The target was a uridine kinase from Bacillaceae: MENIVLNIISKAKIDNRFILGIDGLSRSGKTTLVKKVSKDSQDKKTPFYVFHMDDHIVEHDKRYNTGYKEWFEYYHLQWDVQWDVQWLIDHFFKKLKEASELKLPFYDKESDTPIYRNIKLSSKCIILIEGVFIQRSEWKRFFDYVVFLDCPRDKRFLRESSSTQKNVEKFRNRYWKAEDYYLITEGPINQADLVIKEKERF

The starting binder was a nanobody (VHH) of 118 residues: QVQLQESGGGLVQAGGSLRLSCAASGYTFSITAMGWYRQAPGKEREFVAAIDTDGYTIYADSVKGRFTISRDNAKNTVYLQMNSLKPEDTAVYYCAALVRDEFIRFYWGQGTQVTVSS

The predicted pose of the binder on its target:
Amino acid sequence: MENIVLNIISKAKIDNRFILGIDGLSRSGKTTLVKKVSKDSQDKKTPFYVFHMDDHIVEHDKRYNTGYKEWFEYYHLQWDVQWDVQWLIDHFFKKLKEASELKLPFYDKESDTPIYRNIKLSSKCIILIEGVFIQRSEWKRFFDYVVFLDCPRDKRFLRESSSTQKNVEKFRNRYWKAEDYYLITEGPINQADLVIKEKERF
Amino acid sequence: QVQLQESGGGLVQAGGSLRLSCAASGYTFSITAMGWYRQAPGKEREFVAAIDTDGYTIYADSVKGRFTISRDNAKNTVYLQMNSLKPEDTAVYYCAALVRDEFIRFYWGQGTQVTVSS
């Protein structure tokens, strides 16, 4: 899996920046893959930067118990209280090709607040962005290449906590409903440049 | 495999109505949602409407109130009732099916032309 991504990066003609998206549903192994690719790319001819979309979510009370359905909260409200996700477009995605520095909020679980950090970007670099729902129409144009990780739902569900696994209907109404919404309305399987299927193996 | 067979496209005057049908065949028990996309000349394919196996419907903002999606579960068929048609609704309409078993698969139909004259 990581060798396929390393090959994509090695073949990229990097005159400026190369923006690679790693898409997949929750618990599909995106974060682990990106960490391995980053570590194994320490040949260091080209700087690597990694962004995890879950670092840029809003406070808990803005994405839970909002009066909207749980799947709507998960799909539309994770990164902005407004469902157009416009803040990340203006302050992150639009800046990726040109900006030498980004100022971004990082969500801190312990305080349930954003902590702003400055990130310096090289003019020639590889930028990996991983997250759920990254091929939504508002964001998809900002990627040079997108890989979708297709991991079986049963395998992904086994990676959830034991307490989550005991309440399947609540989990279905928030996460699986939002996944199906994403899959049918945005068609990420058909629009990704590559789909990698994870076989059921331990 | 899932095969999708579309019908009901054609030429209609502005303000008119048209009903599209899409019948699914093959391994249809794993279909979790069906819907419609459209593509106008020179434009990207865009989402129109979908319905899942529980009967939940989703519409693009541009068609809300004018289009209605429905499903006949016994026939594995979805319908798109298109009312108050406008010239900007002119496009090739593609049926889509989302299939989920071990892996995710997304199937397209061949498309059916809808032309709305002024």

Residues are numbered sequentially along each chain, not by an antibody scheme. All structures and outcomes here are computed predictions, and none was measured experimentally.

In the starting model, the nanobody's framework and its three CDR loops gathered around a helical stretch of the target, where Tyr181, Leu183, Ile184 and Thr185 lay beside the charged Lys177 and Asp180. CDR3 also reached the target's strand residues Phe148, Asp150 and Lys197 and loop residues Pro152 and Glu198. Each variant was made from, and compared with, the current lead, initially the starting nanobody.

When introduced into CDR1, A33L was predicted to impair binding. Ala33 had rested against target Ile184. Leucine kept that contact and reached target Asp180, but binder Asp52 lost its salt bridge to target Lys177, and binder Leu98 lost touch with Ile184. The larger side chain probably disturbed its neighbours, and it was not kept.

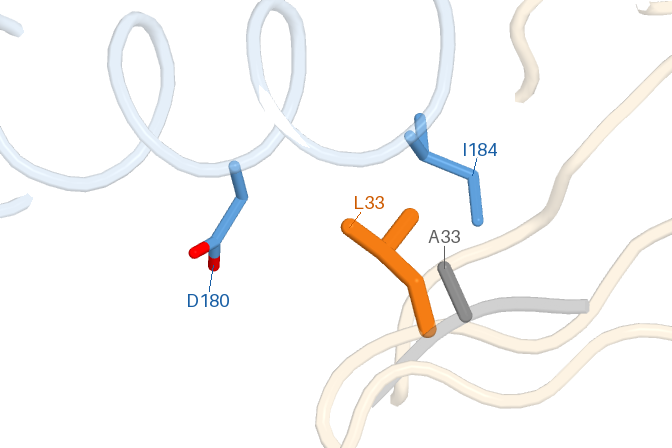
A33L beside target Asp180 and Ile184, with the old side chain in gray, the new one in orange and target residues in blue. The close-ups each come from a single predicted structure, whose polar contacts are dashed; the text goes by what most predictions agree on, which may be fewer bonds.

After F106I in CDR3, the binder was expected to bind more loosely. Phe106 had lain against target Ile184 and Asn190, whereas isoleucine only grazed target Leu183. Contacts elsewhere were both gained and lost. The shorter, branched side chain apparently could not cover the same surface as the ring, so phenylalanine stayed.

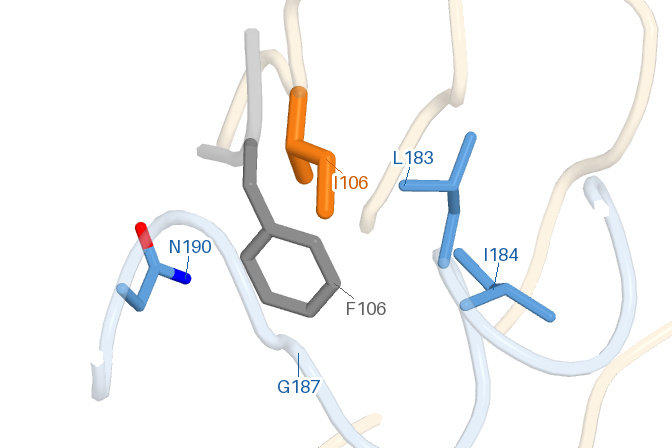
F106I with target Leu183, Ile184, Gly187 and Asn190.

Putting D54Q into CDR2 and F103E into CDR3 made predicted affinity fall sharply. Asp54 had no stable partner in the starting model, while Phe103 had sat against target Asp150, Pro152, Lys197 and Glu198. The variant could not be placed reliably on the target and was dropped. Replacing a ring with a negative charge near acidic residues was a plausible cause, though the mutations were not tested separately.

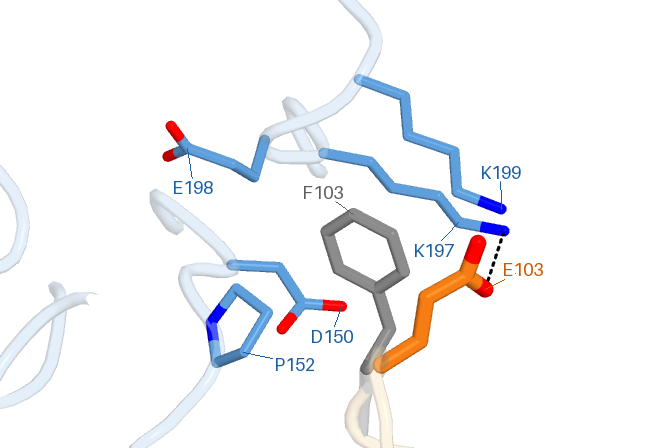
F103E with target Asp150, Pro152, Lys197 and Glu198.

For the D52N variant in CDR2, predicted affinity fell far below that of the current lead. Asp52 had formed a salt bridge with target Lys177, and the variant had no dependable binding mode. Asparagine is nearly the same shape as aspartate but neutral, which suggests that the charge itself mattered. Asp52 was retained.

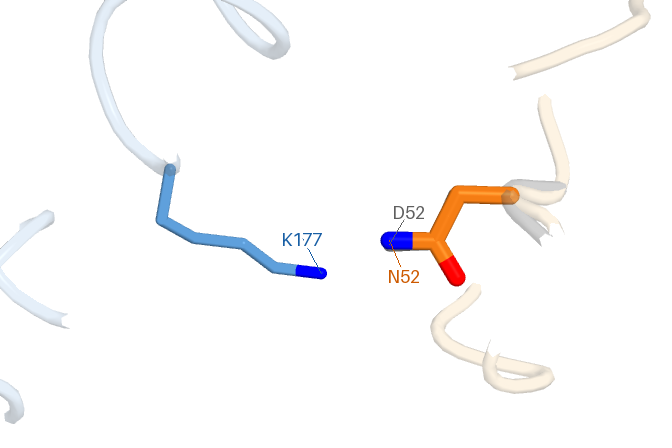
D52N laid onto the earlier design's pose, beside target Lys177.

Under the CDR3 pair F103L and I104V, modelled affinity moved steeply downward. Next to the Phe103 ring, Ile104 had nestled against target Phe148, Asp150, Leu183 and Ile189, with a backbone hydrogen bond to Asp150. Trimming both side chains may have removed too much nonpolar surface, but the modelled complex was too uncertain to show new contacts. Neither mutation was kept.

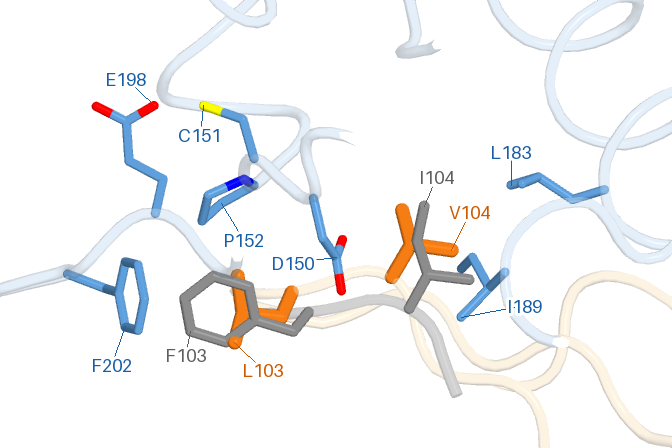
F103L and I104V with target Asp150, Pro152, Leu183, Ile189 and Glu198.

When introduced together into CDR3, E102N and F103I were predicted to impair binding severely. Glu102 had touched target Pro152 while lying near the like-charged target Glu200. Asparagine should ease that repulsion, so losing the neighbouring ring seemed the likelier problem. Without a trustworthy structure or either mutation alone, this remained an inference, and the pair was discarded.

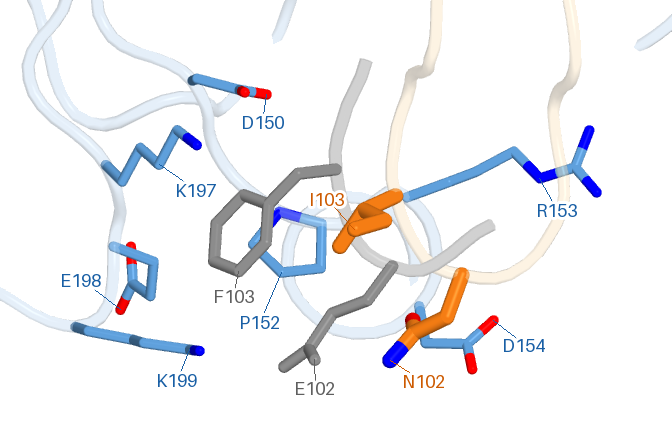
E102N and F103I with target Asp150, Pro152, Arg153, Lys197 and Glu198.

After A50P in CDR2, the binder was expected to bind far more loosely. Ala50 had touched target Ile184, and the variant found no convincing position on the target. Proline lacks a backbone amide hydrogen and restricts the chain's angles, so it may have distorted the base of the loop. Alanine stayed.

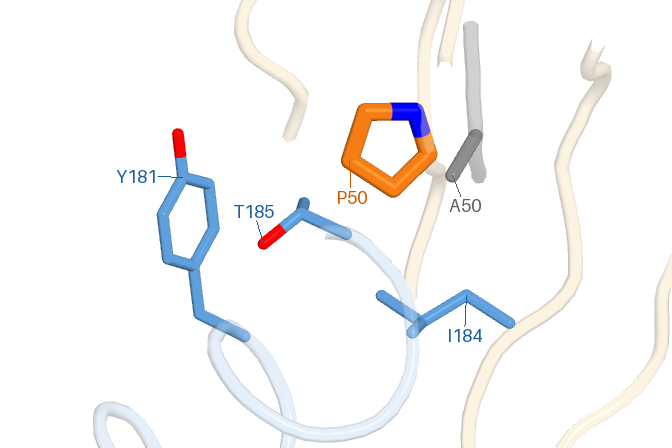
A50P with target Tyr181, Ile184 and Thr185.

Putting F103L alone into CDR3 lowered predicted affinity. Leucine still met target Asp150, Pro152 and Lys197 but no longer reached Glu198, and a new contact between binder Arg100 and target Leu183 did not compensate. The mutation was rejected, though it cost less than it had alongside I104V, implying that the valine had added harm of its own.

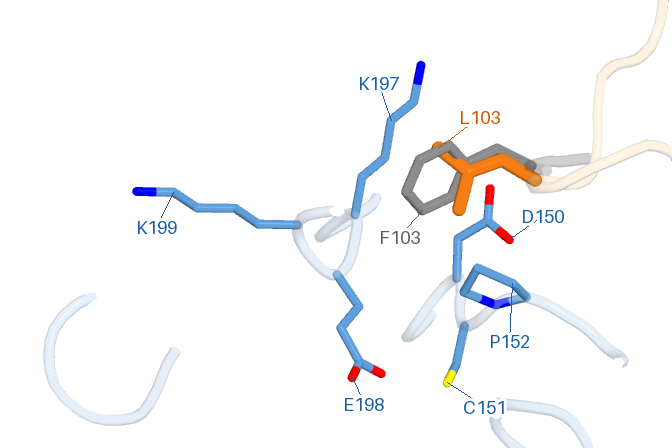
F103L with target Asp150, Pro152, Lys197 and Glu198.

For the variant carrying R100M and F106W in CDR3, predicted affinity dropped far below the current lead's. Arg100 had sat near the positive target residues Arg153 and Arg156, but had also formed a salt bridge with target Asp180. Methionine cannot make that bridge, and tryptophan may have crowded the space Phe106 occupied. No reliable complex emerged to distinguish these explanations, and the pair was set aside.

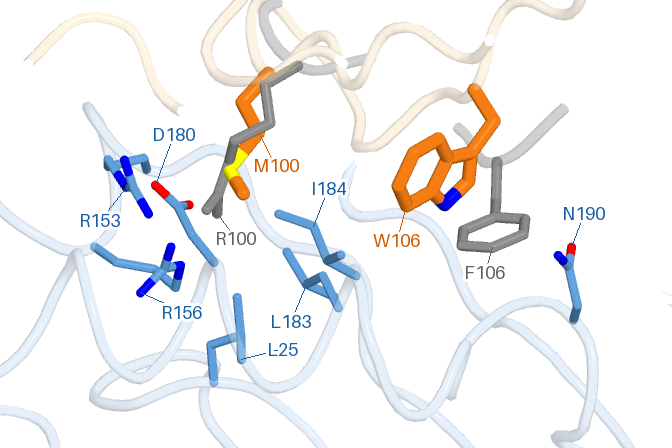
R100M and F106W with target Arg153, Arg156, Asp180, Ile184 and Asn190.

Under I58A in CDR2 and F103Y in CDR3, modelled affinity moved upward. Tyrosine preserved the ring's contacts and added a hydrogen bond to the backbone of target Glu198. Ala58 still touched target Tyr181 but gave up Thr185, while binder Arg100 gained contact with target Leu183. The hydrogen bond was an attractive explanation, although neither mutation was isolated. Both were carried forward in the new lead.

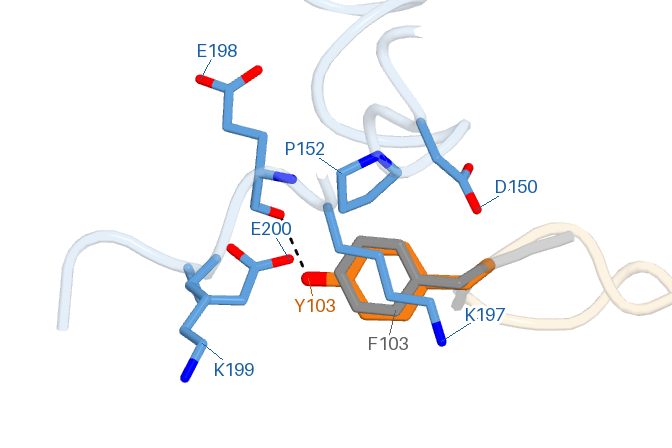
F103Y with target Asp150, Pro152, Lys197 and Glu198.

When introduced into CDR1 of this lead, A33V was predicted to impair binding greatly. Like leucine earlier, valine touched target Asp180 as well as Ile184, and again binder Leu98 lost its contact with Ile184. Binder Arg100 also left target Leu183. Even modest extra bulk here seemed to disrupt nearby packing, so alanine remained.

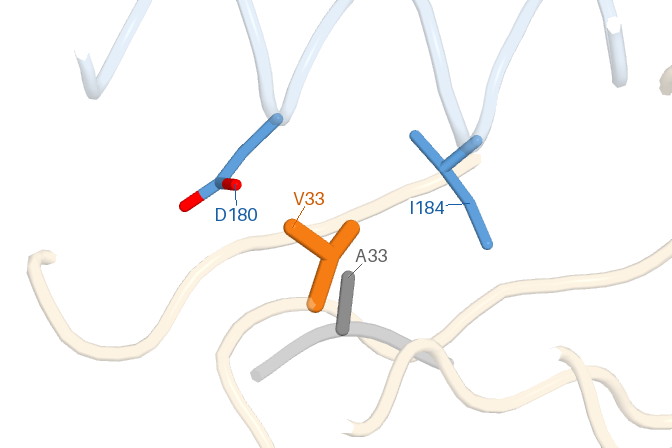
A33V with target Asp180 and Ile184.

After D54T in CDR2 and F106Y in CDR3, the binder was expected to bind much more loosely. In the current lead, unlike the starting model, Asp54 formed salt bridges with target Arg172 and Lys177, whereas threonine offered only a hydrogen bond to Lys177. Tyr106 lost target Ile184, kept Asn190, and gained Leu183 and Ile189, with a hydrogen bond to the Leu183 backbone. The lost charge pairing or the shifted ring could have outweighed those gains, and neither mutation was adopted.

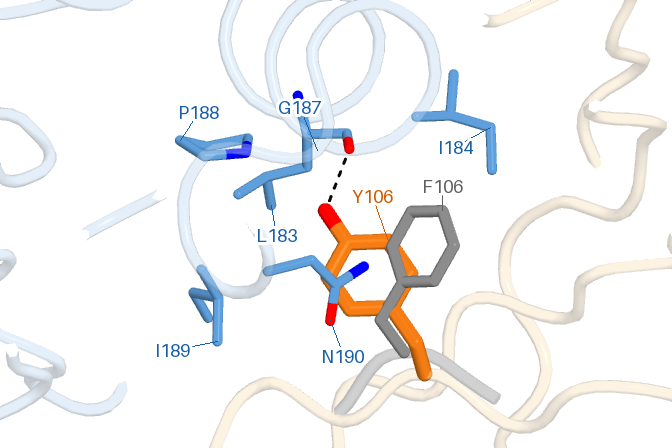
F106Y with target Leu183, Ile184, Ile189 and Asn190.

Putting I104P into CDR3 made predicted affinity fall steeply. Proline touched only target Leu183, giving up Phe148, Ile189 and Asp150, including the backbone hydrogen bond. Binder Tyr103 also stopped packing against target Glu198. Ile104 appeared to anchor the loop through both side chain and backbone, and it was retained.

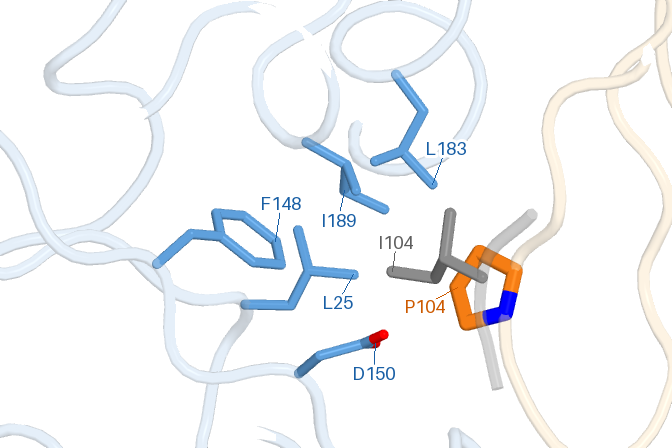
I104P with target Phe148, Asp150, Leu183 and Ile189.

For the variant with Y56F in CDR2 and Y103H in CDR3, predicted affinity stayed about level with the current lead. Binder residue 56 traded contact with target Lys177 for Trp71 and Tyr181. His103 kept the tyrosine's packing partners and hydrogen-bonded to the backbones of target Asp150 and Glu198. Another polar ring thus seemed acceptable, although opposing effects could have cancelled. The lead was unchanged.

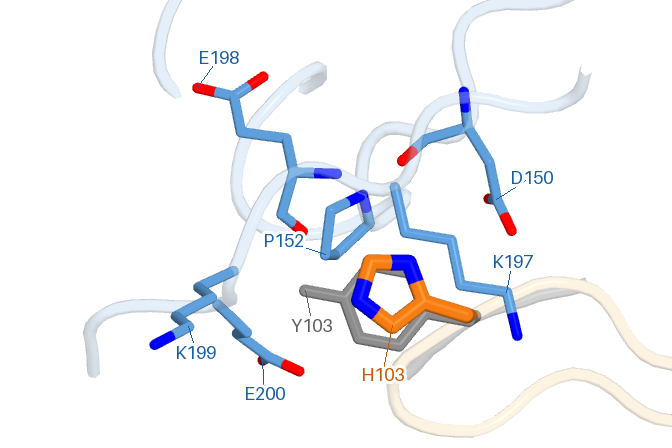
Y103H with target Asp150, Pro152, Lys197 and Glu198.

Under E102P in CDR3, computed affinity moved upward. In the current lead, Glu102 had simply held a negative charge near target Glu200. Proline removed that charge and settled against target Pro152. Meanwhile, binder Arg100 moved away from target Arg156, and lost a salt bridge to Glu179 and its contact with Leu183. Less repulsion, nonpolar packing and perhaps a stiffer loop could explain the gain, and E102P joined the lead.

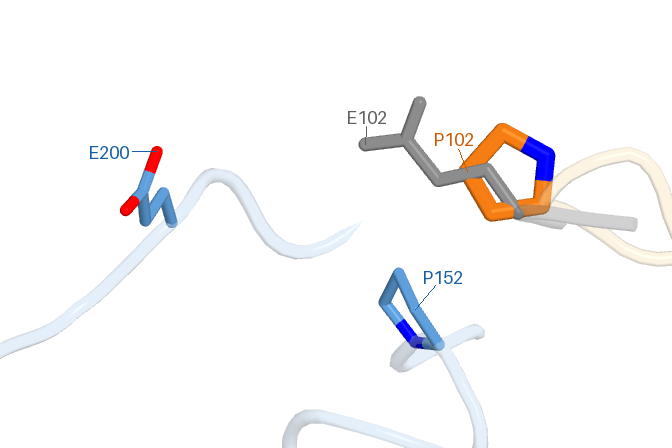
E102P with target Pro152 and Glu200.

When introduced into CDR3, R100H was predicted to improve binding. Arginine had paired with target Asp180 at the price of lying against the positive target Arg153. Histidine, usually neutral, hydrogen-bonded to both and still packed against Arg153, probably with less repulsion. Elsewhere, binder Thr32 gained a hydrogen bond to Asp180, binder Tyr37 lost one to target Thr185, and binder Phe106 exchanged target Asn190 for Leu183. The mutation was kept.

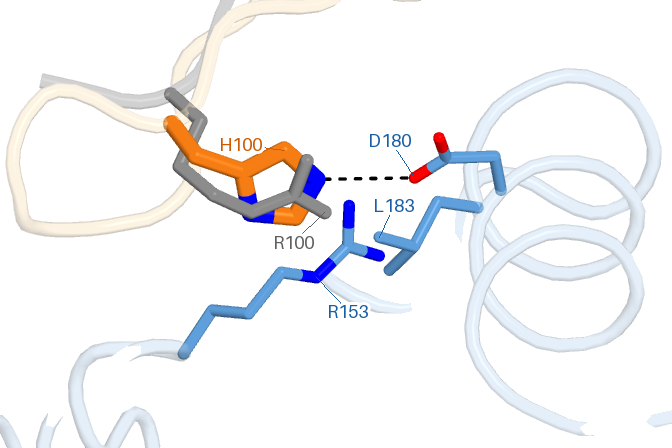
R100H with target Arg153, Asp180 and Leu183.

The best design combined I58A, R100H, E102P and F103Y, and was predicted to bind far better than the starting nanobody, with a confidently modelled interface: QVQLQESGGGLVQAGGSLRLSCAASGYTFSITAMGWYRQAPGKEREFVAAIDTDGYTAYADSVKGRFTISRDNAKNTVYLQMNSLKPEDTAVYYCAALVHDPYIRFYWGQGTQVTVSS

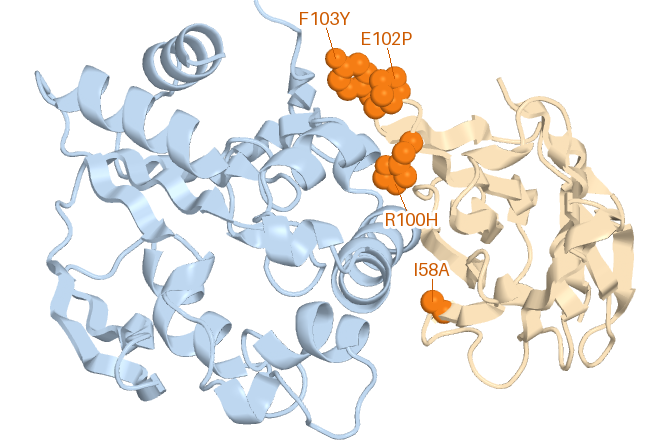
The whole final complex, with the target in pale blue, the binder in pale orange and side chains that differ from the start as orange spheres.

Against this target, the predictions favored a CDR3 anchored by Ile104, with its nonpolar side chain among target Phe148, Leu183 and Ile189 and its backbone bonded to Asp150. They favored an aromatic ring at binder position 103, perhaps best one able to hydrogen-bond to the backbone of target Glu198, and phenylalanine at binder position 106. Around target Ile184, alanine was preferred at binder positions 33 and 50, with binder Tyr37, Phe47 and Leu98 completing the contact.

The preferred charge depended on the neighbourhood. The models favored acidic binder residues, Asp52 and possibly Asp54, opposite target Lys177, but histidine at binder position 100 between target Arg153 and Asp180, and uncharged proline at binder position 102 near target Glu200. The binder changes they argued against were extra bulk at 33, proline at 50 or 104, loss of the charge at 52, and loss of the ring at 103 or 106.